# Side-chain requirements for a minibinder against ribosome hibernation promoting factor

The target is bacterial ribosome hibernation promoting factor, a protein that helps hold ribosomes in an inactive state. The site considered here brings together helix, strand and loop residues, and mixes hydrophobic side chains with polar and charged ones.

Target sequence: MKLHITARHFTAPEPLKAFARQEVARLEKYYDGIIEGEVILSWEKQTQVAEVLLKVYGQRLAATEKSENIRKSITLAVDKLERQVKKYKERLHKRGNGKAEREFDARRVAAM

Starting sequence of the 73-residue minibinder: SGEEAKRLEDDLIDIYVNLQKLPQVLEEAKSPEEAEKALEKTIRVFRKNLSPEMAEIGIKEAEEIYEEYKAAQ

Computed backbone of the complex, before any changes:
């Protein structure tokens, strides 16, 4: 997926950006149709805030978490999105009788 | 080891982020008690989230920032 990381009012060091990329990438093992992601890092006084947004087909998924630790806030937000991604994939399976997934699978097989 | 290097890097990130903000929080303090609480919270965060060795490093630096702030008051 295409991922953007933005830090507001501070400079995010490259190791922090790498951590955020690794955490968001975990979501791809649950659903490989994530198109884009954005991580917005900020703080409110002494609360460190991570907002993570994902673009999937037909909608956006979002989570915001706050804690005393920016890495923990990122992980908590990604954990919250993991549940949303699983529910999104589950709704696609139940609602569409698998039509969207069958079309997706057919395209993947044809590309092989 | 790569795992030890990653943990060290994680701890350094945590120190950097908290220490970058501490001077700003101290300048915005409206009382000596509020400034002291900001330092105490930073120390608590370091002890809670870092290895003992990295916590000592972060706390020492936070205390130096606080002493400079107090000297400027």
């Amino acid at each position: 997926m295409k991922l953007h990381i933005t830090a507001r009012h501070f400079t995010a060091p490259e190791p922090l950006k790498a951590f955020a990329r690794q955490e968001v990438a975990r979501l791809e093992k649950y659903y490989d149709g994530i198109i884009e992601g954005e991580v917005i890092l900020s703080w409110e006084k002494q609360t460190q805030v991570a907002e993570v947004l994902l673009k999937v087909y037909g909608q956006r998924l979002a989570a915001t978490e706050k804690s005393e630790n920016i890495r923990k806030s990122i992980t908590l937000a990604v954990d919250k999105l993991e549940r949303q991604v699983k529910k999104y994939k589950e709704r696609l399976h139940k609602r569409g009788n698998g039509k969207a997934e069958r079309e997706f699978d057919a395209r993947r097989v044809a590309a092989m | 080891s790569g795992e030890e290097a990653k943990r060290l890097e994680d701890d350094l990130i945590d120190i950097y982020v908290n220490l970058q903000k501490l001077p700003q929080v101290l300048e915005e303090a409206k009382s000596p008690e509020e400034a002291e609480k900001a330092l105490e919270k930073t120390i608590r965060v370091f002890r809670k989230n870092l290895s003992p060795e990295m916590a000592e490093i972060g706390i020492k630096e936070a205390e130096e920032i606080y002493e400079e702030y107090k000297a400027a008051q």

In the starting complex, the binder's first helix lies across target residues that include F10, P13, P15, L16, W43, I70 and R71, while its second helix meets target Q46 and E68. Each round makes a single change to the running best, initially the starting design, and is judged against it. All structures are computed, and every reported shift in binding is a prediction rather than a measurement.

## 1. Round V17A

The change V17A, in the first helix, gives a predicted loss and is discarded. Binder V17 rests against target W43 and I70, whereas the alanine variant cannot be placed on the target with confidence. Removing the valine's methyl branches probably leaves this hydrophobic patch underfilled.

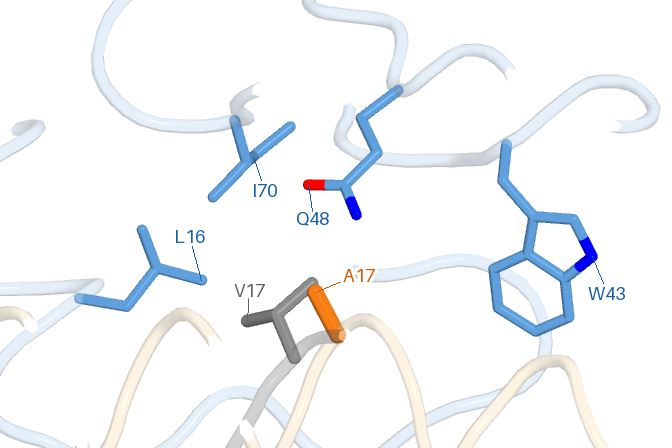
V17A, with the old side chain in gray, the new in orange, and target L16, W43, Q48 and I70 in blue. The close-ups each come from a single predicted structure, whose polar contacts are dashed; the text follows the consensus of the predictions, so the two can differ.

## 2. Round V17S

With V17S, the modelled interaction gets weaker, so valine stays. No reliable binding geometry emerges for the variant. Serine is both small and polar, and its hydroxyl would presumably be a poor substitute for hydrocarbon beside target W43 and I70.

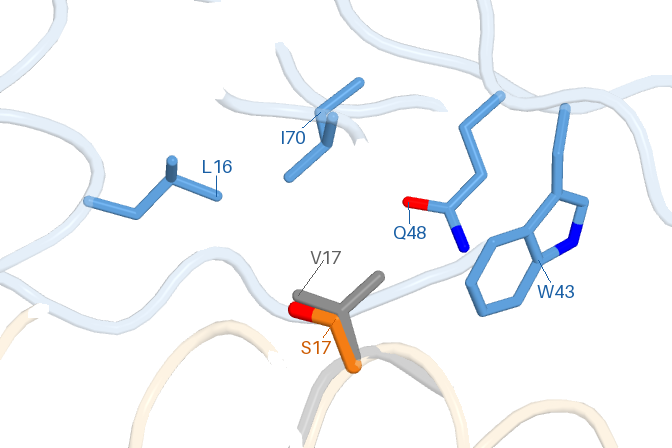
V17S, laid onto the earlier design's pose, with target L16, W43, Q48 and I70.

## 3. Round T42N

T42N, in the second helix, leaves predicted binding about the same and is not adopted. Binder T42 only grazes target Q46, and asparagine finds no consistent partner, suggesting that little depends on this contact in the starting design.

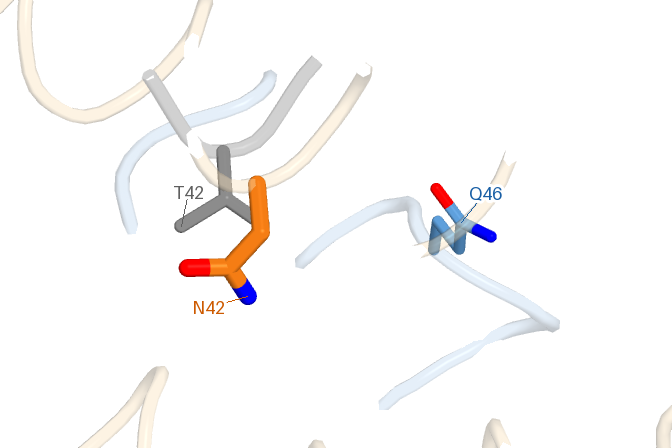
T42N beside target Q46.

## 4. Round V17L

The V17L variant is predicted to bind worse and is set aside. Leucine preserves the hydrophobic character that valine presents to target W43 and I70, yet the variant's placement is uncertain. Taken with alanine and serine, this suggests a need for a particular size and shape, met by the compact, β-branched valine.

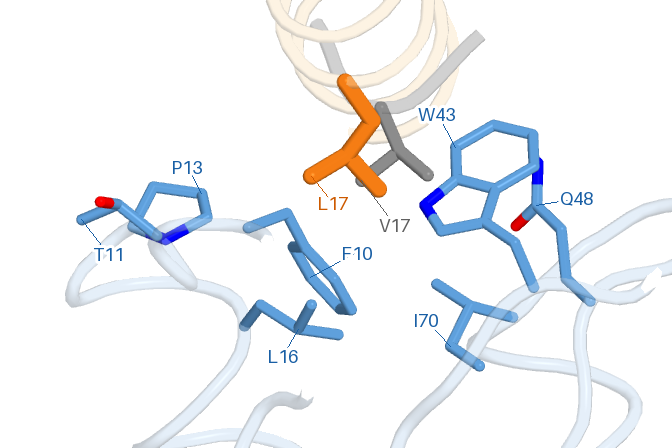
V17L among target F10, T11, P13, L16, W43, Q48 and I70.

## 5. Round I13F

I13F, one helical turn from position 17, is inferior by the score and is not kept. Binder I13 nestles against target P15, L16 and R71, but with phenylalanine the model gives no dependable arrangement. A rigid aromatic ring may be too bulky for this space.

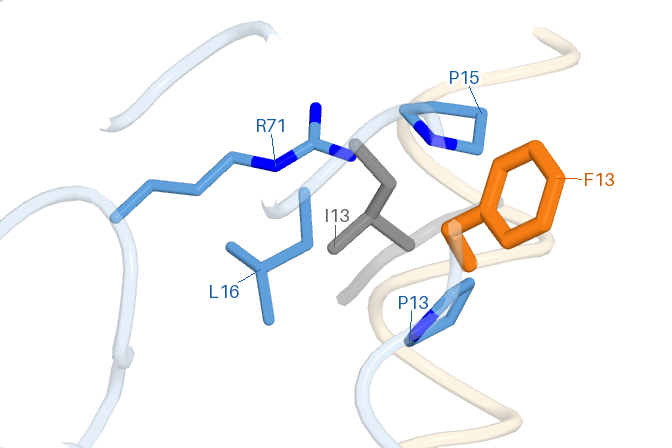
I13F with target P13, P15, L16 and R71.

## 6. Round I13E

The change I13E brings a predicted loss, and the starting design remains the running best. Glutamate could in principle pair with target R71, but no trustworthy complex is obtained. A likely cost is the placement of a charge where isoleucine covered the nonpolar target residues P15 and L16.

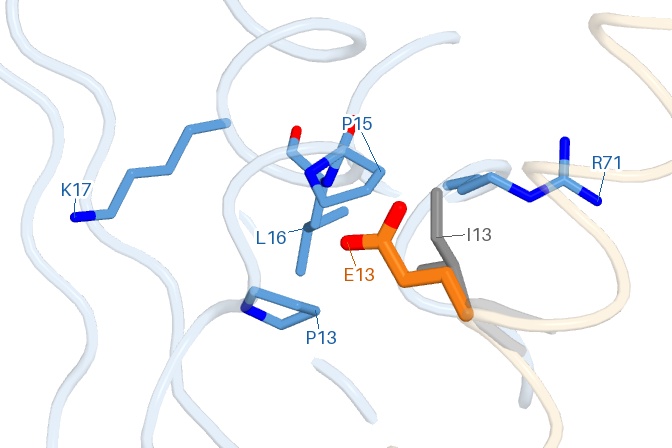
I13E, superimposed on the earlier design's pose, with target P13, P15, L16, K17 and R71.

## 7. Round Q20N

Q20N, further along the first helix, is about level by the score, and glutamine is retained. The shorter asparagine still lies against target F10 but loses the hydrogen bond to the backbone of target T11. Meanwhile, binder Q24 gains a hydrogen bond to target W43, which may offset the loss.

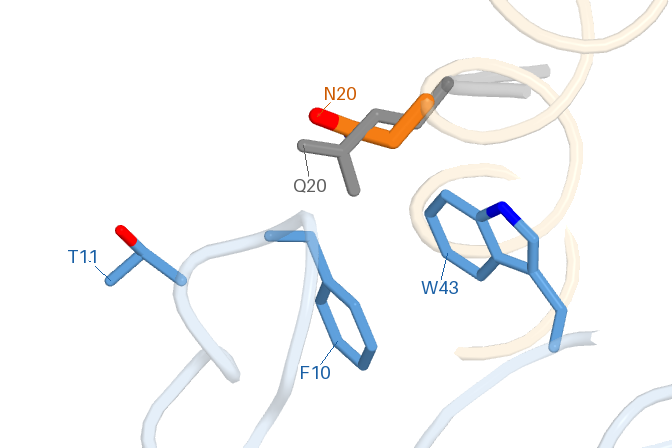
Q20N near target F10, T11 and W43.

## 8. Round D10Y

With D10Y, in the first helix, the modelled interaction gets much stronger, and the variant becomes the running best. Binder D10 lay against target R71, forming a salt bridge and a hydrogen bond involving the backbone. Tyrosine gives up those polar interactions, stays against R71 and also reaches target F19. Its ring probably buries enough surface to outweigh an ion pair, which often contributes little when exposed to water.

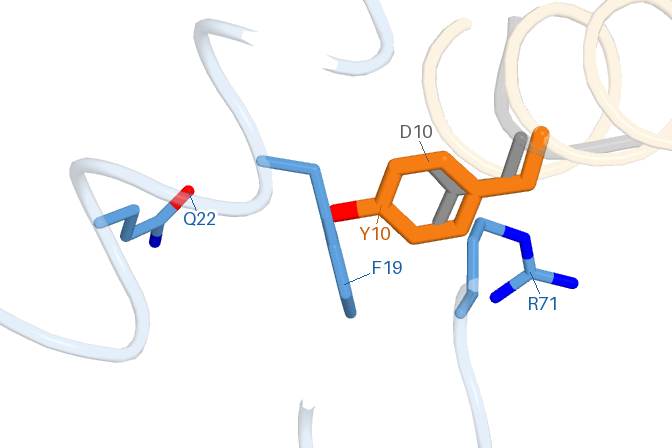
D10Y with target F19, Q22 and R71.

## 9. Round Y10S

Y10S produces a large predicted loss, so tyrosine is carried forward. Without the ring that met target F19 and R71, the binder has no well-defined placement. Serine also bears a hydroxyl, so the comparison points to tyrosine's aromatic surface and reach as the source of its advantage.

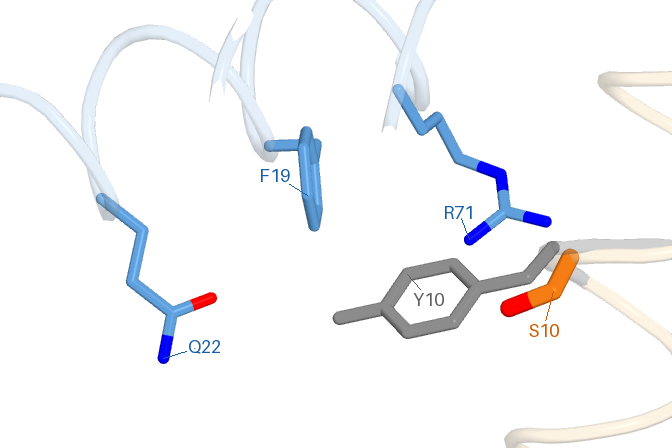
Y10S with target F19, Q22 and R71.

## 10. Round N49D

The N49D variant, altered in the second helix, is predicted to bind far better and becomes the running best. Asparagine had no persistent partner, and aspartate only brushes target N69. Elsewhere, binder K21 gains contact with target F10, and binder K41 with target E68. The binder may settle slightly differently, but the direct contact does not explain so large an effect.

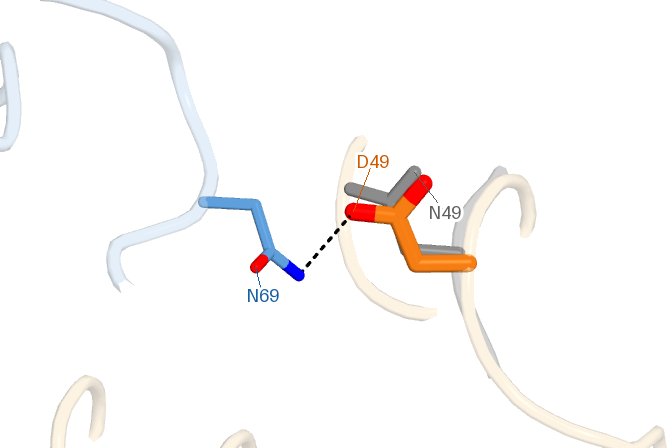
N49D beside target N69.

## 11. Round N18T

N18T, in the first helix, yields a predicted gain and joins D10Y and N49D in the running best. Asparagine and threonine both form a hydrogen bond to target Q48, so the contacts alone do not account for the difference. The less flexible threonine may make that bond at a lower conformational cost.

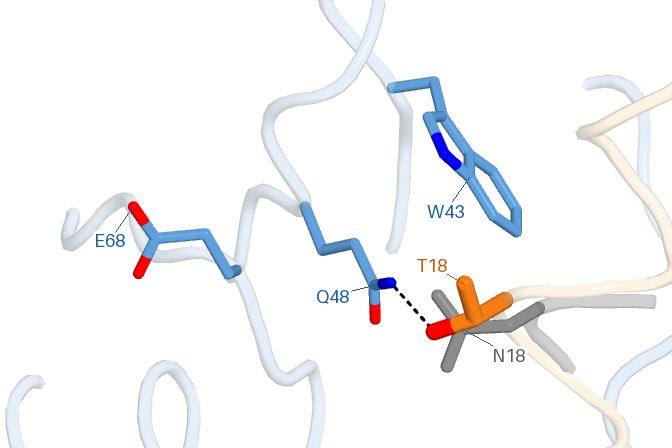
N18T with target W43, Q48 and E68.

## 12. Round E9I

After E9I, early in the first helix, the modelled interaction is essentially unchanged, and glutamate stays. Either side chain leans on target P15. That charged and hydrophobic residues serve about equally suggests a permissive position.

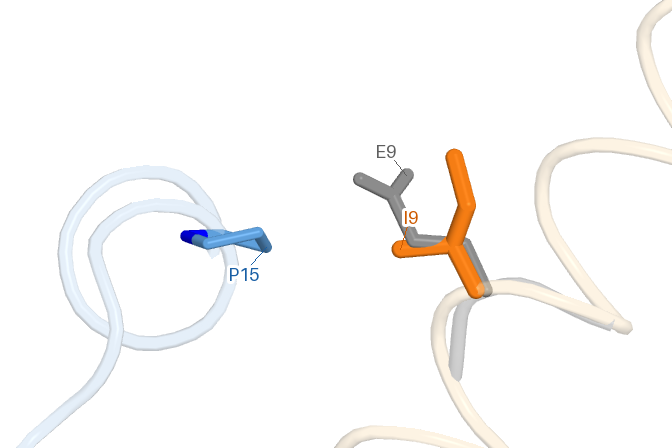
E9I beside target P15.

## 13. Round I13M

I13M is inferior to the running best by the score and is dropped. In this background, isoleucine touches target P15 and L16. Methionine keeps both and adds target R71, while binder V17 gains target P13, so the contacts offer no clear reason for the decline. As with phenylalanine and glutamate, the replacement may lack the compact, branched shape that suits this spot.

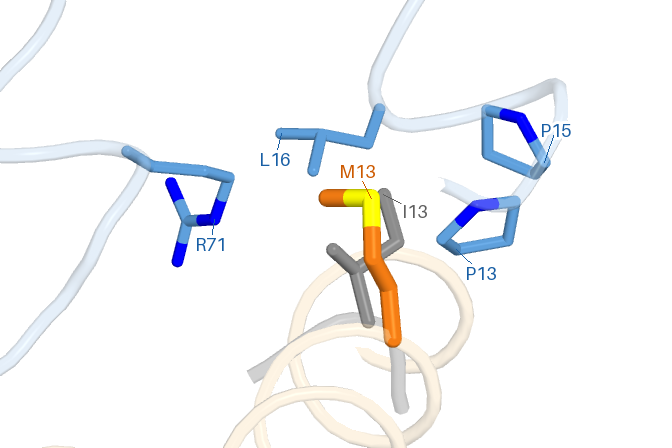
I13M with target P13, P15, L16 and R71.

## 14. Round Y16N

Y16N makes no appreciable difference to predicted binding and is not taken forward. On the first helix, tyrosine sits against target P13, whereas asparagine only skims target T11 and P13. Binder V17 also picks up target F10. Either the ring contributes little here, or the new contact compensates for it.

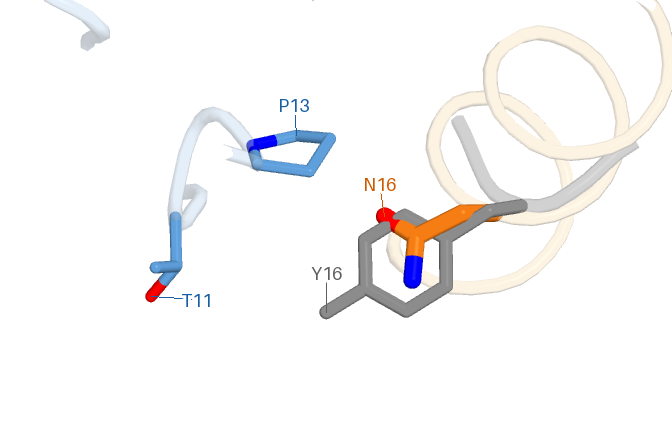
Y16N near target T11 and P13.

## 15. Round V45A

The V45A variant is predicted to bind about as well as the running best, which stands. Alanine, like valine, meets target E68 from the second helix. Binder K41 loses its contact with E68, and binder D49 comes close to that like-charged residue, but these shifts carry no evident net penalty.

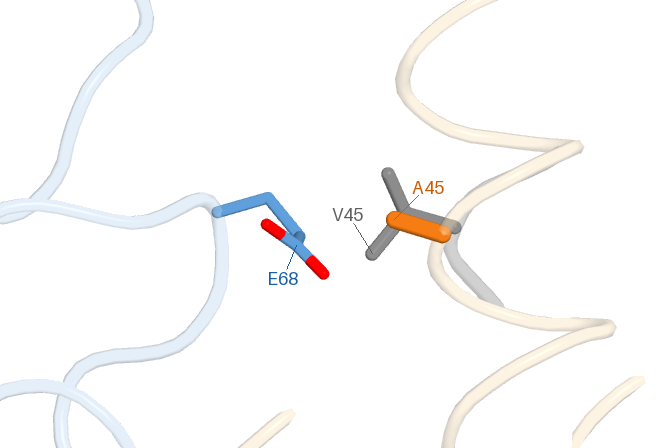
V45A beside target E68.

## 16. Round T18Q

T18Q weakens the modelled interaction, and threonine is kept. Glutamine trades the hydrogen bond to target Q48 for one to the backbone of target E68, and binder D49 gains one to target N69. The longer, more mobile side chain may be costlier to fix in place. Together with the asparagine result, this suggests a preference for a short, constrained partner for Q48.

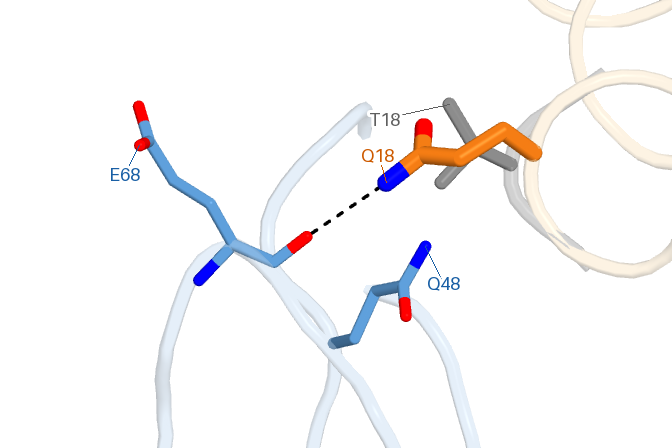
T18Q with target Q48 and E68.

## 17. Round K21I

K21I, in the first helix, gives a predicted gain and enters the running best. Lysine lay against target W43, and isoleucine engages both W43 and Q48. Binder V17 also gains contact with target F10, binder V25 meets target K45, and binder Q24 forms a hydrogen bond to the backbone of target H9. A branched, uncharged side chain plausibly fits the tryptophan better and lets this stretch of helix sit closer.

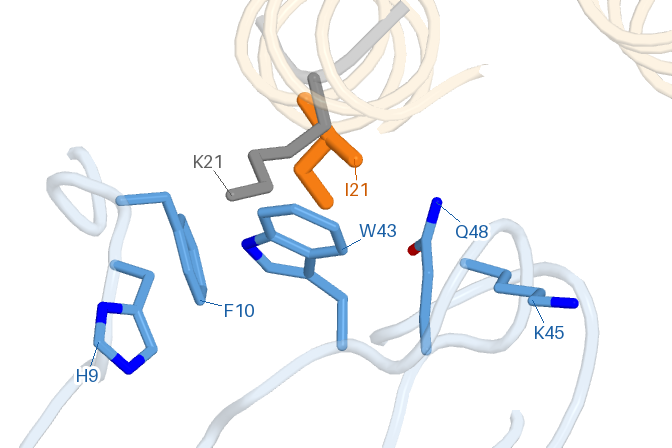
K21I among target H9, F10, W43, K45 and Q48.

## The resulting design and the target's preferences

The overall best design carries D10Y, N18T, K21I and N49D. It is predicted to bind far better than the starting design, and its interface is modelled with confidence.

Final sequence: SGEEAKRLEYDLIDIYVTLQILPQVLEEAKSPEEAEKALEKTIRVFRKDLSPEMAEIGIKEAEEIYEEYKAAQ

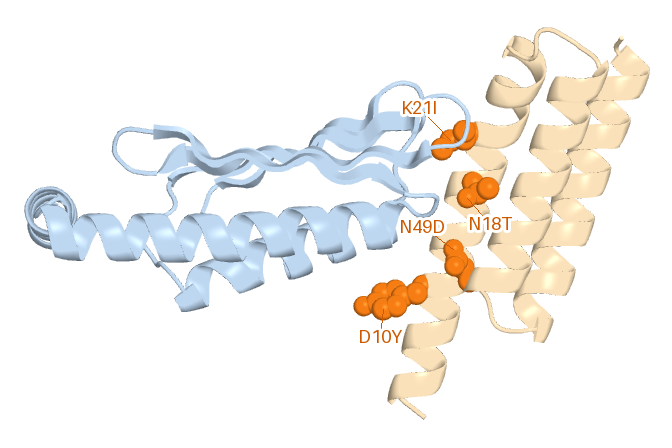
The final complex, with the target in pale blue, the binder in pale orange and the side chains that differ from the start as orange spheres.

The predictions favor an interface carried mainly by one face of the binder's first helix. Position 10 does best with an aromatic tyrosine against target F19 and R71. Branched aliphatic residues follow: I13 against target P15, L16 and R71, V17 against target F10 and I70, and I21 against target W43 and Q48. At position 18, the preferred residue is threonine, a short hydrogen-bonding partner for target Q48.

On the second helix, aspartate is strongly favored over asparagine at position 49, for reasons that remain unclear. The final model also shows salt bridges from binder D14 to target R71 and from binder K41 and K48 to target E68, although no round tests them. Binder positions 9, 16, 20, 42 and 45 each tolerate the one replacement tried, without benefit.

The predictions argue against a small polar residue at binder position 10, a long flexible one at 18, and an aromatic, acidic or flexible replacement for I13. They likewise disfavor shrinking or enlarging V17. At positions 13 and 17, hydrophobicity alone appears insufficient, and the target is expected to prefer compact, β-branched side chains that match its shape.